The target is a DUF4298 domain-containing protein from Neisseriaceae.

Target sequence: MNKLQNKINETQKKYDELCELLPELEADLVRFQRAVMLIRELENFAADDFLHIYEVMEDGEEFDLKTNGNLSVMNEDAVWNAFCDFQRIAWARIREATAALDPNEQES

Starting binder: SGKEAQRQRLIRETRPRRKELNVELDAKLDEEFDVLEKVKARFRETTAASREGAPRAEVERLKQEYYDLIAEARGYRQAALNVADELIGILKQE

A model of the two together, with the target as the first chain:
């Protein structure tokens, strides 16, 4: 009908989109917390256990390394590459969150 | 109004330090990830040496260098976290 009605309608669209995003952002926090726990254990495996297991395999002991399509954790690249990816995600989250909360971060 | 003016002064006064901290954070993160690439490379060198039957003393040397690189990467991560903590502390004042 008028300029104020258009403003309400445009604002309502933005608000409706945010309402859909907020539950997904909350679920993402939970998934991130689980990934933190997993990556800690995987880092410990790569740093503390992998080389010993590798040497035992080279000495002839057999292990079942079957997976459901993912790389084996005994693949030399799998765990460290995932750790590096997670580190980049974690730092990106810190940078994005601080930028979002900093009143001057977005100024040119 | 007096509190708003003080807040605007704090934002303006801390801007140079906030910019310095972001540059320093970038530098520390670059170092962490550079060292993490070295961790991956030494990991592969250690497994290759073991697989190829290199002398035990050489394999153990490579393993120690691998552990030392992990510790170095963790050091740069801690340095980056210290910078991030200072930046967050400034943002809380504003």
């Amino acid at each position: 009908m008028n300029k104020l009605q258009n403003k309400i309608n445009e604002t309502q669209k933005k608000y409706d989109e945010l309402c859909e995003l907020l539950p997904e952002l909350e679920a993402d926090l939970v998934r991130f917390q689980r990934a933190v726990m997993l990556i800690r254990e995987l880092e410990n495996f790569a740093a503390d256990d992998f080389l010993h297991i590798y040497e035992v395999m080279e000495d002839g002991e057999e292990f079942d390394l079957k997976t459901n399509g993912n790389l084996s954790v005994m693949n030399e690249d799998a765990v460290w590459n995932a750790f590096c990816d997670f580190q980049r995600i974690a730092w990106a989250r810190i940078r994005e969150a601080t930028a979002a909360l900093d009143p001057n971060e977005q100024e040119s | 109004s007096g509190k708003e003016a003080q807040r605007q002064r704090l934002i303006r006064e801390t801007r140079p330090r906030r910019k310095e901290l972001n540059v320093e954070l970038d530098a520390k993160l670059d170092e962490e990830f550079d060292v993490l690439e070295k961790v991956k490379a030494r990991f592969r060198e250690t497994t290759a040496a073991s697989r190829e039957g290199a002398p035990r003393a050489e394999v153990e040397r490579l393993k120690q260098e691998y552990y030392d690189l992990i510790a170095e990467a963790r050091g740069y991560r801690q340095a980056a976290l210290n910078v991030a903590d200072e930046l967050i502390g400034i943002l809380k004042q504003e």

All structures and binding outcomes described here are predicted by computation, and none has been measured.

The first design changes the binder's serine 50, in helix 1, to isoleucine. The serine only grazes target Tyr54, Glu55 and Glu58. Predicted affinity increases, and this design replaces the starting binder as the reference. Ile50 rests against all three residues, probably filling space that serine leaves open.

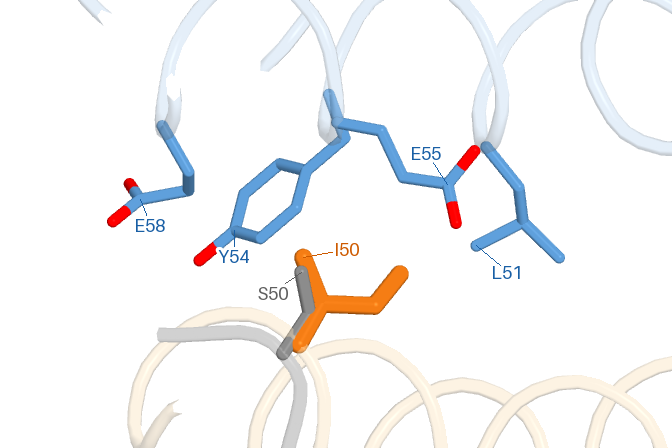
Serine 50 to isoleucine near target Tyr54, Glu55 and Glu58, with the old side chain gray, the new one orange and target residues blue. Throughout, dashed lines are the polar contacts of just the one model drawn; a bond that most other predictions lack is treated as absent in the text.

The next design combines arginine 44 to asparagine, tyrosine 66 to methionine and tyrosine 67 to valine. Arg44 forms a salt bridge with target Asp77. In helix 2, Tyr66 contacts target Leu51 and hydrogen-bonds to Trp80 and the Ala46 backbone, while Tyr67 skims Ala47 and Leu51. The modelled interface deteriorates sharply. The bridge and both hydrogen bonds disappear, and Val67 has no steady partner, but the cost cannot be assigned to one mutation.

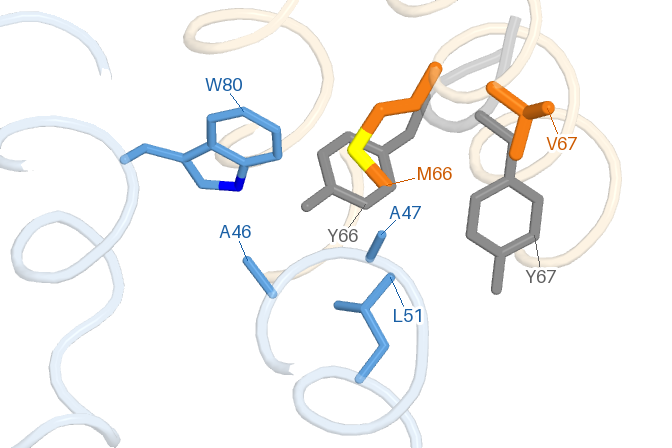
Tyrosine 66 to methionine and tyrosine 67 to valine, with target Ala46, Ala47, Leu51 and Trp80.

Threonine 47 to histidine and arginine 51 to valine alter two helix 1 residues that both engage target Tyr54 and Glu76. The binder is predicted to bind far more weakly. His47 retains the threonine's contacts, but Val51 gives up a salt bridge and a hydrogen bond. Those losses may combine with disturbed packing farther along the helix.

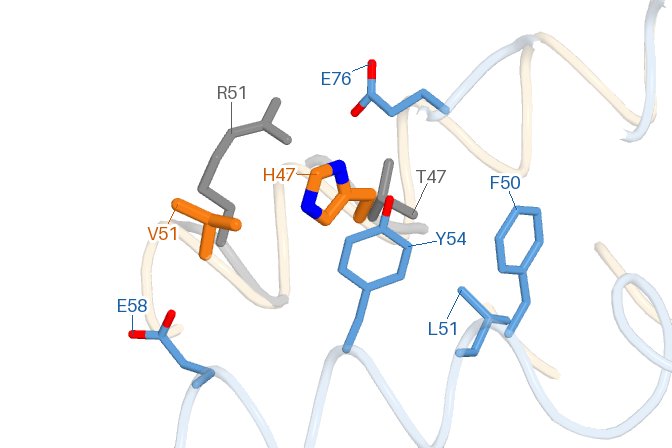
Threonine 47 to histidine and arginine 51 to valine, with target Tyr54, Glu58 and Glu76.

Midway along helix 1, phenylalanine 33 to glutamate is paired with valine 39 to tryptophan. Phe33 lies against target Gln87, Arg88 and Trp91, and Val39 against target Trp80. Predicted affinity decreases steeply. Trp39 adds contact with target Phe83, but Glu33 holds nothing steadily, which suggests that this patch favors a broad nonpolar surface over a charge partner for its arginine.

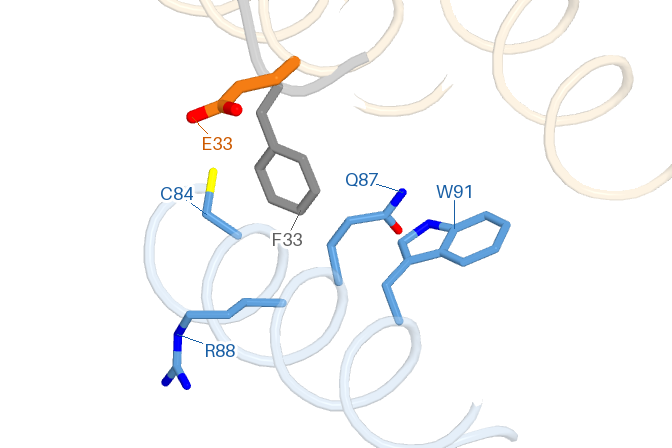
Phenylalanine 33 to glutamate, with target Gln87, Arg88 and Trp91.

Glutamate 94 to tryptophan replaces the binder's last residue, which sits near the like charge of target Asp102. Predicted affinity is essentially unchanged, and the reference stands. Trp94 leans on target Asp102 and Pro103, but contacts made by a presumably mobile chain end may be worth little.

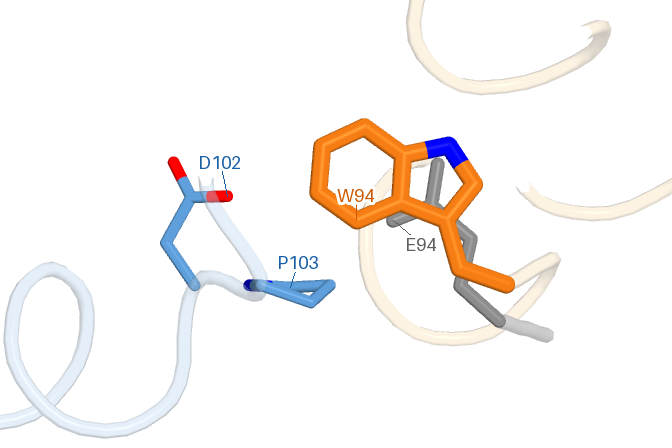
Glutamate 94 to tryptophan, with target Asp102 and Pro103.

Phenylalanine 43 to tyrosine comes with leucine 91 to isoleucine. Phe43 nestles among target Phe50, Leu51, Glu76 and Trp80, while Leu91, in helix 2, meets target Thr98 and Asp102. The modelled interface deteriorates. Tyr43 keeps the same neighbors, Ile91 loses Thr98, and the hold on target Trp91 loosens. A hydroxyl in a largely nonpolar pocket could be responsible, as could the altered branching at 91.

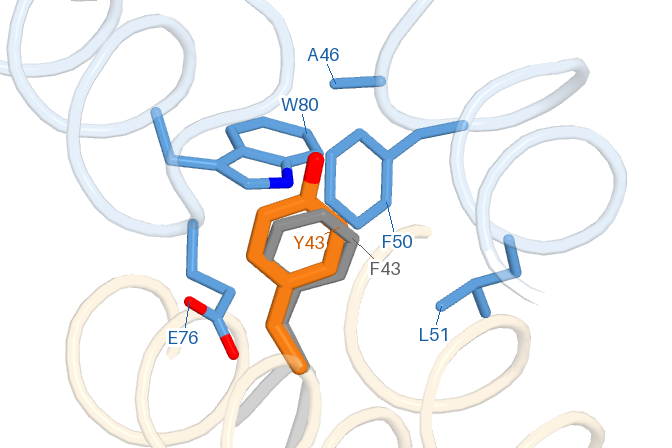
Phenylalanine 43 to tyrosine, with target Phe50, Leu51, Glu76 and Trp80.

In helix 1, arginine 15 to histidine accompanies leucine 29 to isoleucine. Arg15 hydrogen-bonds to target Asn104, and Leu29 touches target Trp91. This design is predicted to bind more tightly and becomes the reference. His15 scarcely reaches Asn104 and Ile29 stays on Trp91, so the gain may be indirect: binder Asn22, Phe33 and Arg56 pick up contacts with target Arg95, Cys84 and Glu55, respectively.

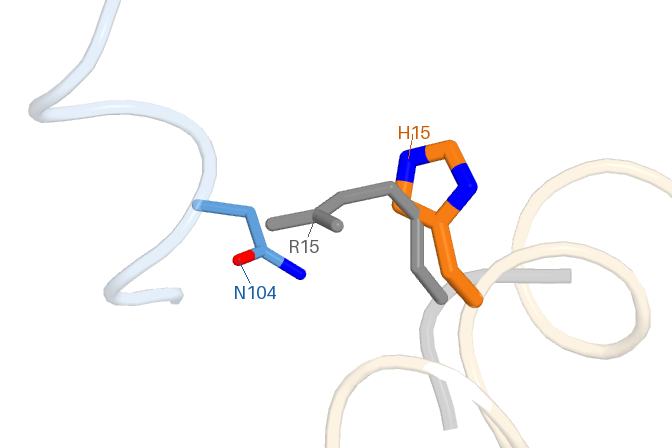
Arginine 15 to histidine, with target Asn104.

Histidine 15 to tyrosine and phenylalanine 43 to leucine change the faint contact with target Asn104 and the ring in the pocket beside target Trp80. The modelled interface is about as good as before, and neither mutation is kept. Tyr15 finds no steady partner. Leu43 loses Trp80, but binder Leu36 now reaches that ring, perhaps compensating.

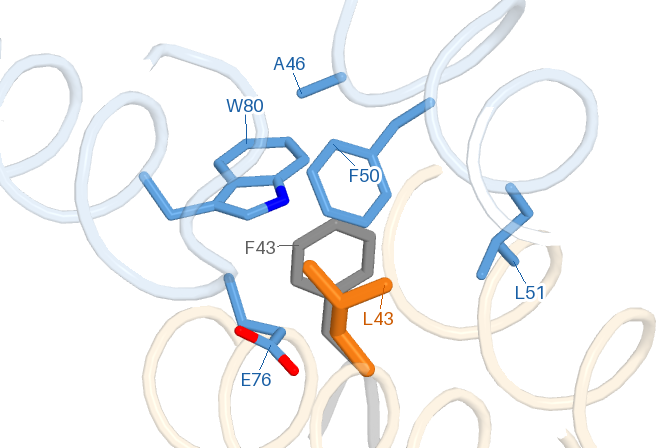
Phenylalanine 43 to leucine, with target Phe50, Leu51, Glu76 and Trp80.

Another design joins arginine 18 to histidine, asparagine 22 to tryptophan and valine 39 to tyrosine. On the target, the old residues respectively form a salt bridge with Asp102, hydrogen-bond to Arg95 and touch Trp80. A large decrease in predicted affinity follows. His18 offers only a hydrogen bond, and Trp22 trades polar bonds for packing. Tyr39 remains on Trp80 while binder Tyr66 loses it, possibly through crowding.

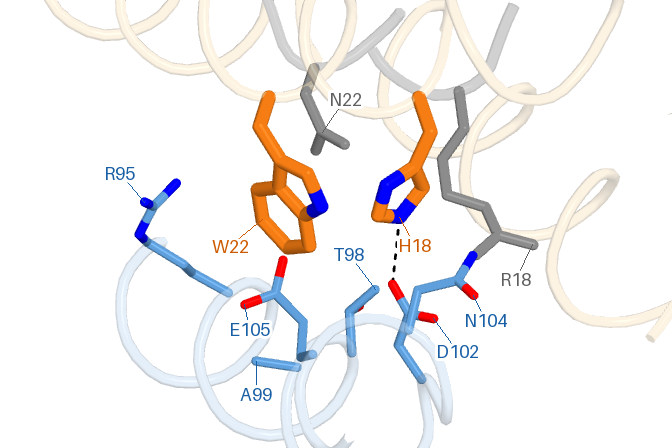
Asparagine 22 to tryptophan and arginine 18 to histidine, with target Arg95, Thr98 and Asp102.

Arginine 56 to lysine, in helix 2, alters a salt-bridge partner of target Glu55. Predicted affinity holds about level, and the arginine stays. Lys56 makes no lasting contact, so this bridge appears dispensable.

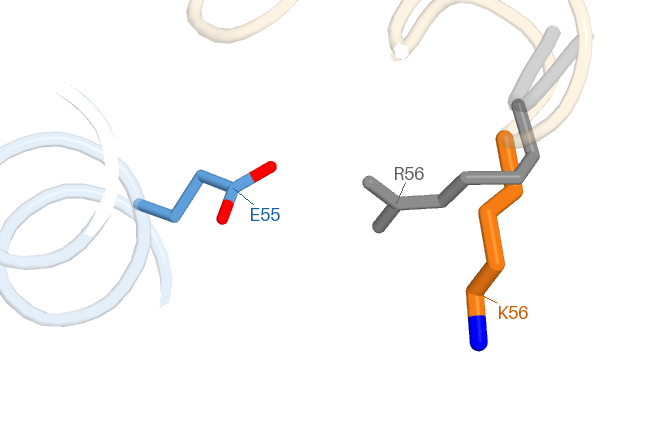
Arginine 56 to lysine, with target Glu55.

Isoleucine 50 to histidine revisits the side chain lying across target Tyr54, Glu55 and Glu58. The design is predicted to bind more weakly. His50 keeps those neighbors and adds a hydrogen bond to target Asp59, while binder Arg51 slips off Glu58. The new bond apparently does not repay the loss of isoleucine's nonpolar fit.

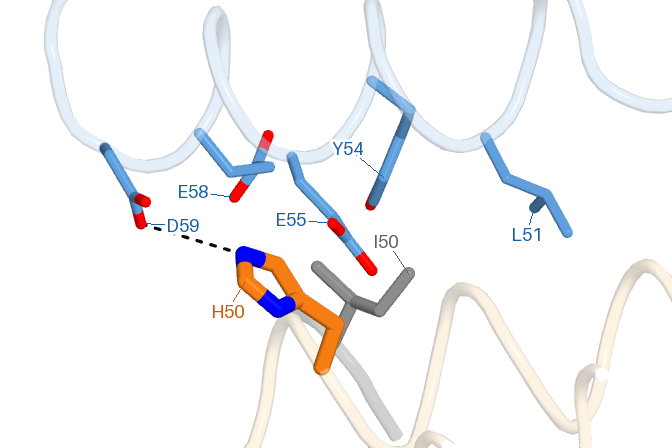
Isoleucine 50 to histidine, with target Tyr54, Glu55, Glu58 and Asp59.

Aspartate 26 to glutamate and phenylalanine 43 to methionine involve the salt bridge to target Arg95 and the pocket beside target Trp80. There is little change in predicted affinity, and the reference remains. Glu26 preserves the bridge, and Met43 meets target Phe50, Glu76 and Trp80. As with leucine, a nonpolar side chain seems adequate here without a ring.

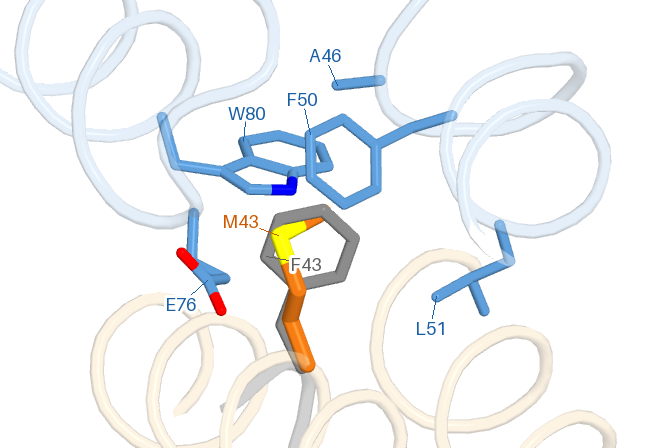
Phenylalanine 43 to methionine, with target Phe50, Leu51, Glu76 and Trp80.

Histidine 15 to tyrosine returns alongside tyrosine 76 to lysine and glutamate 94 to leucine. His15 brushes target Asn104, binder Tyr76 has no steady target contact, and Glu94 lies near target Asp102. The modelled interface improves, and all three mutations enter the reference. Tyr15 now settles against Asn104, Leu94 and binder Ile11 meet target Pro103, and Lys76 stays unengaged. Better packing and relief of charge repulsion may act together, since neither the earlier Tyr15 design nor replacing Glu94 with tryptophan brings a gain.

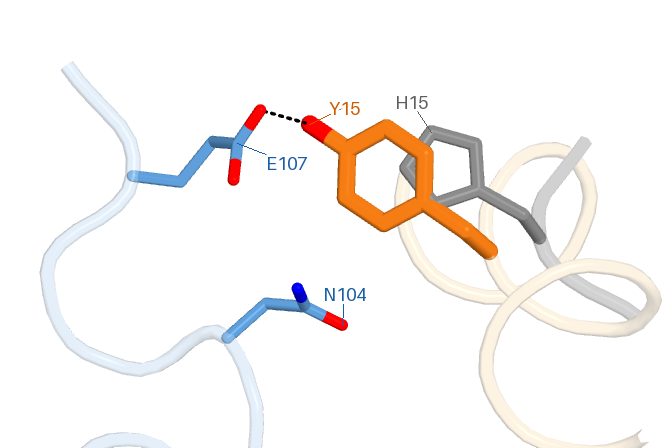
Histidine 15 to tyrosine, with target Asn104 and Glu107.

Isoleucine 11 to tyrosine, asparagine 22 to leucine and alanine 80 to valine affect contacts with target Pro103, Arg95 and Trp91, respectively. Predicted affinity decreases. Tyr11 and Val80 keep their partners, but the Leu22 side chain cannot hydrogen-bond to Arg95, and binder Leu94 leaves Pro103. These losses may outweigh new contacts along helix 2.

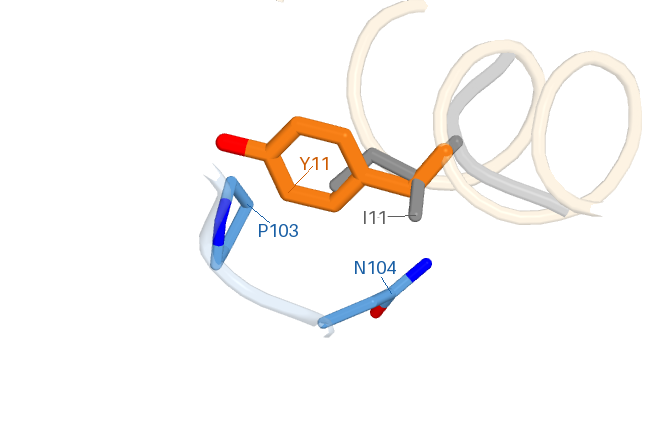
Isoleucine 11 to tyrosine, with target Pro103 and Asn104.

Tyrosine 66 to leucine replaces the ring that touches target Leu51 and hydrogen-bonds to Ala46 and Trp80. The binder is predicted to bind about as tightly, and the tyrosine is retained. Leu66 makes only glancing contact with Leu51, so those bonds seem inessential. The earlier setback involving Met66 may therefore owe more to its companion mutations.

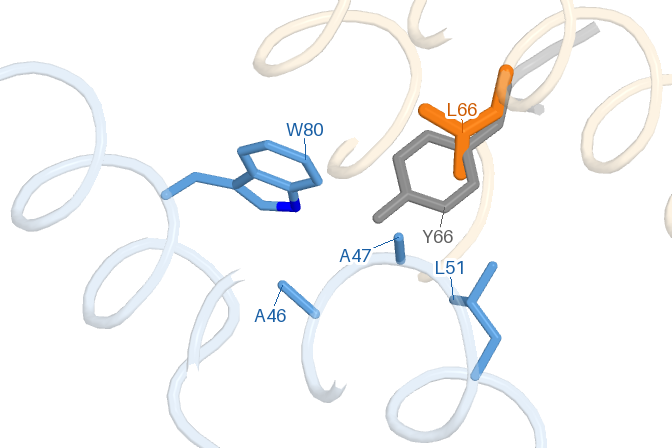
Tyrosine 66 to leucine, with target Ala46, Leu51 and Trp80.

Threonine 47 to tryptophan enlarges a residue that touches target Tyr54 and hydrogen-bonds to Glu76. The modelled interface is neither clearly better nor worse, leaving the reference in place. Trp47 reaches target Phe50 and bonds to Tyr54, while binder Arg51 loses its polar links to Tyr54 and Glu76. Gains and losses plausibly cancel.

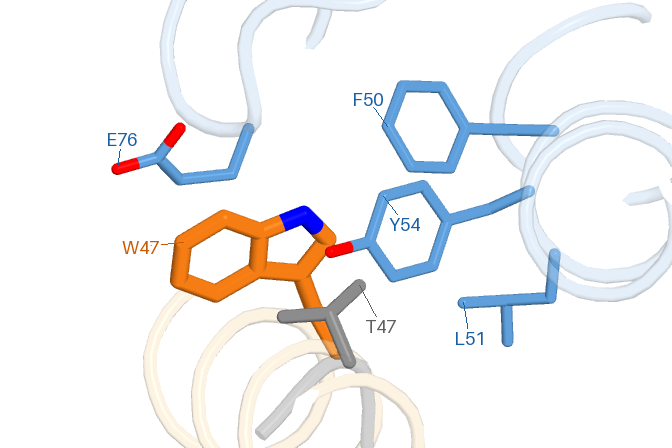
Threonine 47 to tryptophan, with target Phe50, Tyr54 and Glu76.

Arginine 51 to lysine is combined with isoleucine 70 to alanine and arginine 74 to lysine. Arg51 engages target Tyr54, Glu58 and Glu76, Ile70 touches target Ala47 and Trp80, and Arg74 pairs with target Glu43. Predicted affinity hardly moves, and the mutations are not adopted. Lys51 keeps only Glu58, Ala70 loses contact, and Lys74 merely grazes Glu43. The contacts do not explain this tolerance, though both lysines conserve a positive charge.

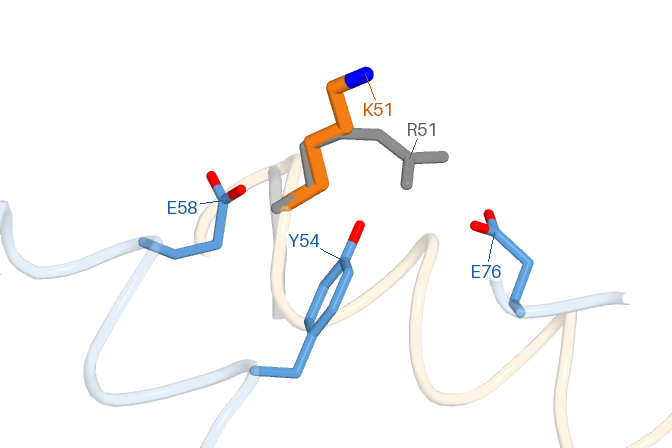
Arginine 51 to lysine, with target Tyr54, Glu58 and Glu76.

Aspartate 26 to asparagine, isoleucine 29 to leucine and valine 39 to lysine change the partners of target Arg95, Trp91 and Trp80, respectively. The modelled interface deteriorates markedly. Each partner is retained, but Asn26 reduces a salt bridge to a hydrogen bond, Lys39 brings charge to a nonpolar contact, and binder Glu32 and Phe33 lose some of their hold. Leu29 is already present in the starting binder, so the other two mutations are likelier causes.

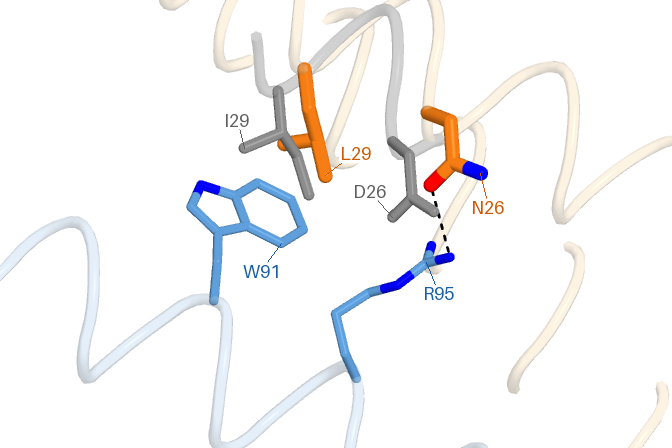
Isoleucine 29 to leucine and aspartate 26 to asparagine, with target Trp91 and Arg95.

The best design carries Tyr15, Ile29, Ile50, Lys76 and Leu94. Its interface is modelled with confidence, and it is predicted to bind far more tightly than the starting binder.

Final binder: SGKEAQRQRLIRETYPRRKELNVELDAKIDEEFDVLEKVKARFRETTAAIREGAPRAEVERLKQEYYDLIAEARGKRQAALNVADELIGILKQL

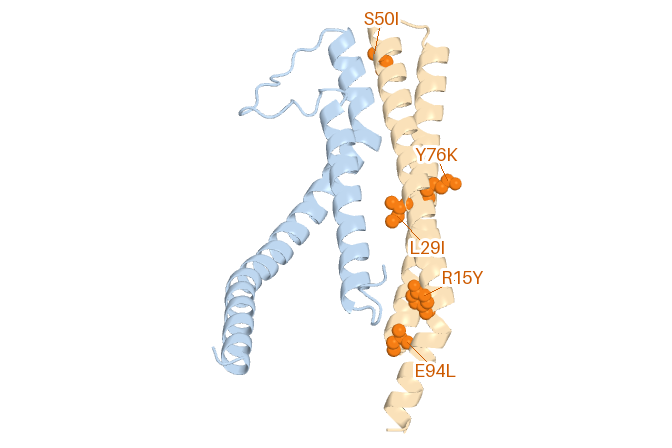
The final complex, with the target pale blue, the binder pale orange and side chains that differ from the start as orange spheres.

Against this target, the predictions favor a long nonpolar stripe on helix 1, with Ile29 and Phe33 on target Trp91, Val39 and Phe43 on target Trp80, and Ile50 beside target Tyr54. The clearest preference is at position 50, where isoleucine outperforms serine and histidine. Position 43 appears to accept leucine or methionine, and Tyr15 and Leu94, introduced together with Lys76, suit the target loop at Pro103 and Asn104. The contacts of binder positions 56, 66, 70 and 74 seem less important.

The favored designs also keep charge partners for target Asp102, Arg95 and Asp77 at binder positions 18, 26 and 44, along with a polar residue at 22 and a positive one at 51. The predictions argue against neutralizing those charges, placing an acid at 33 or a hydroxyl at 43, or putting a bulky or charged residue at 39, although each warning rests on mutations made in combination.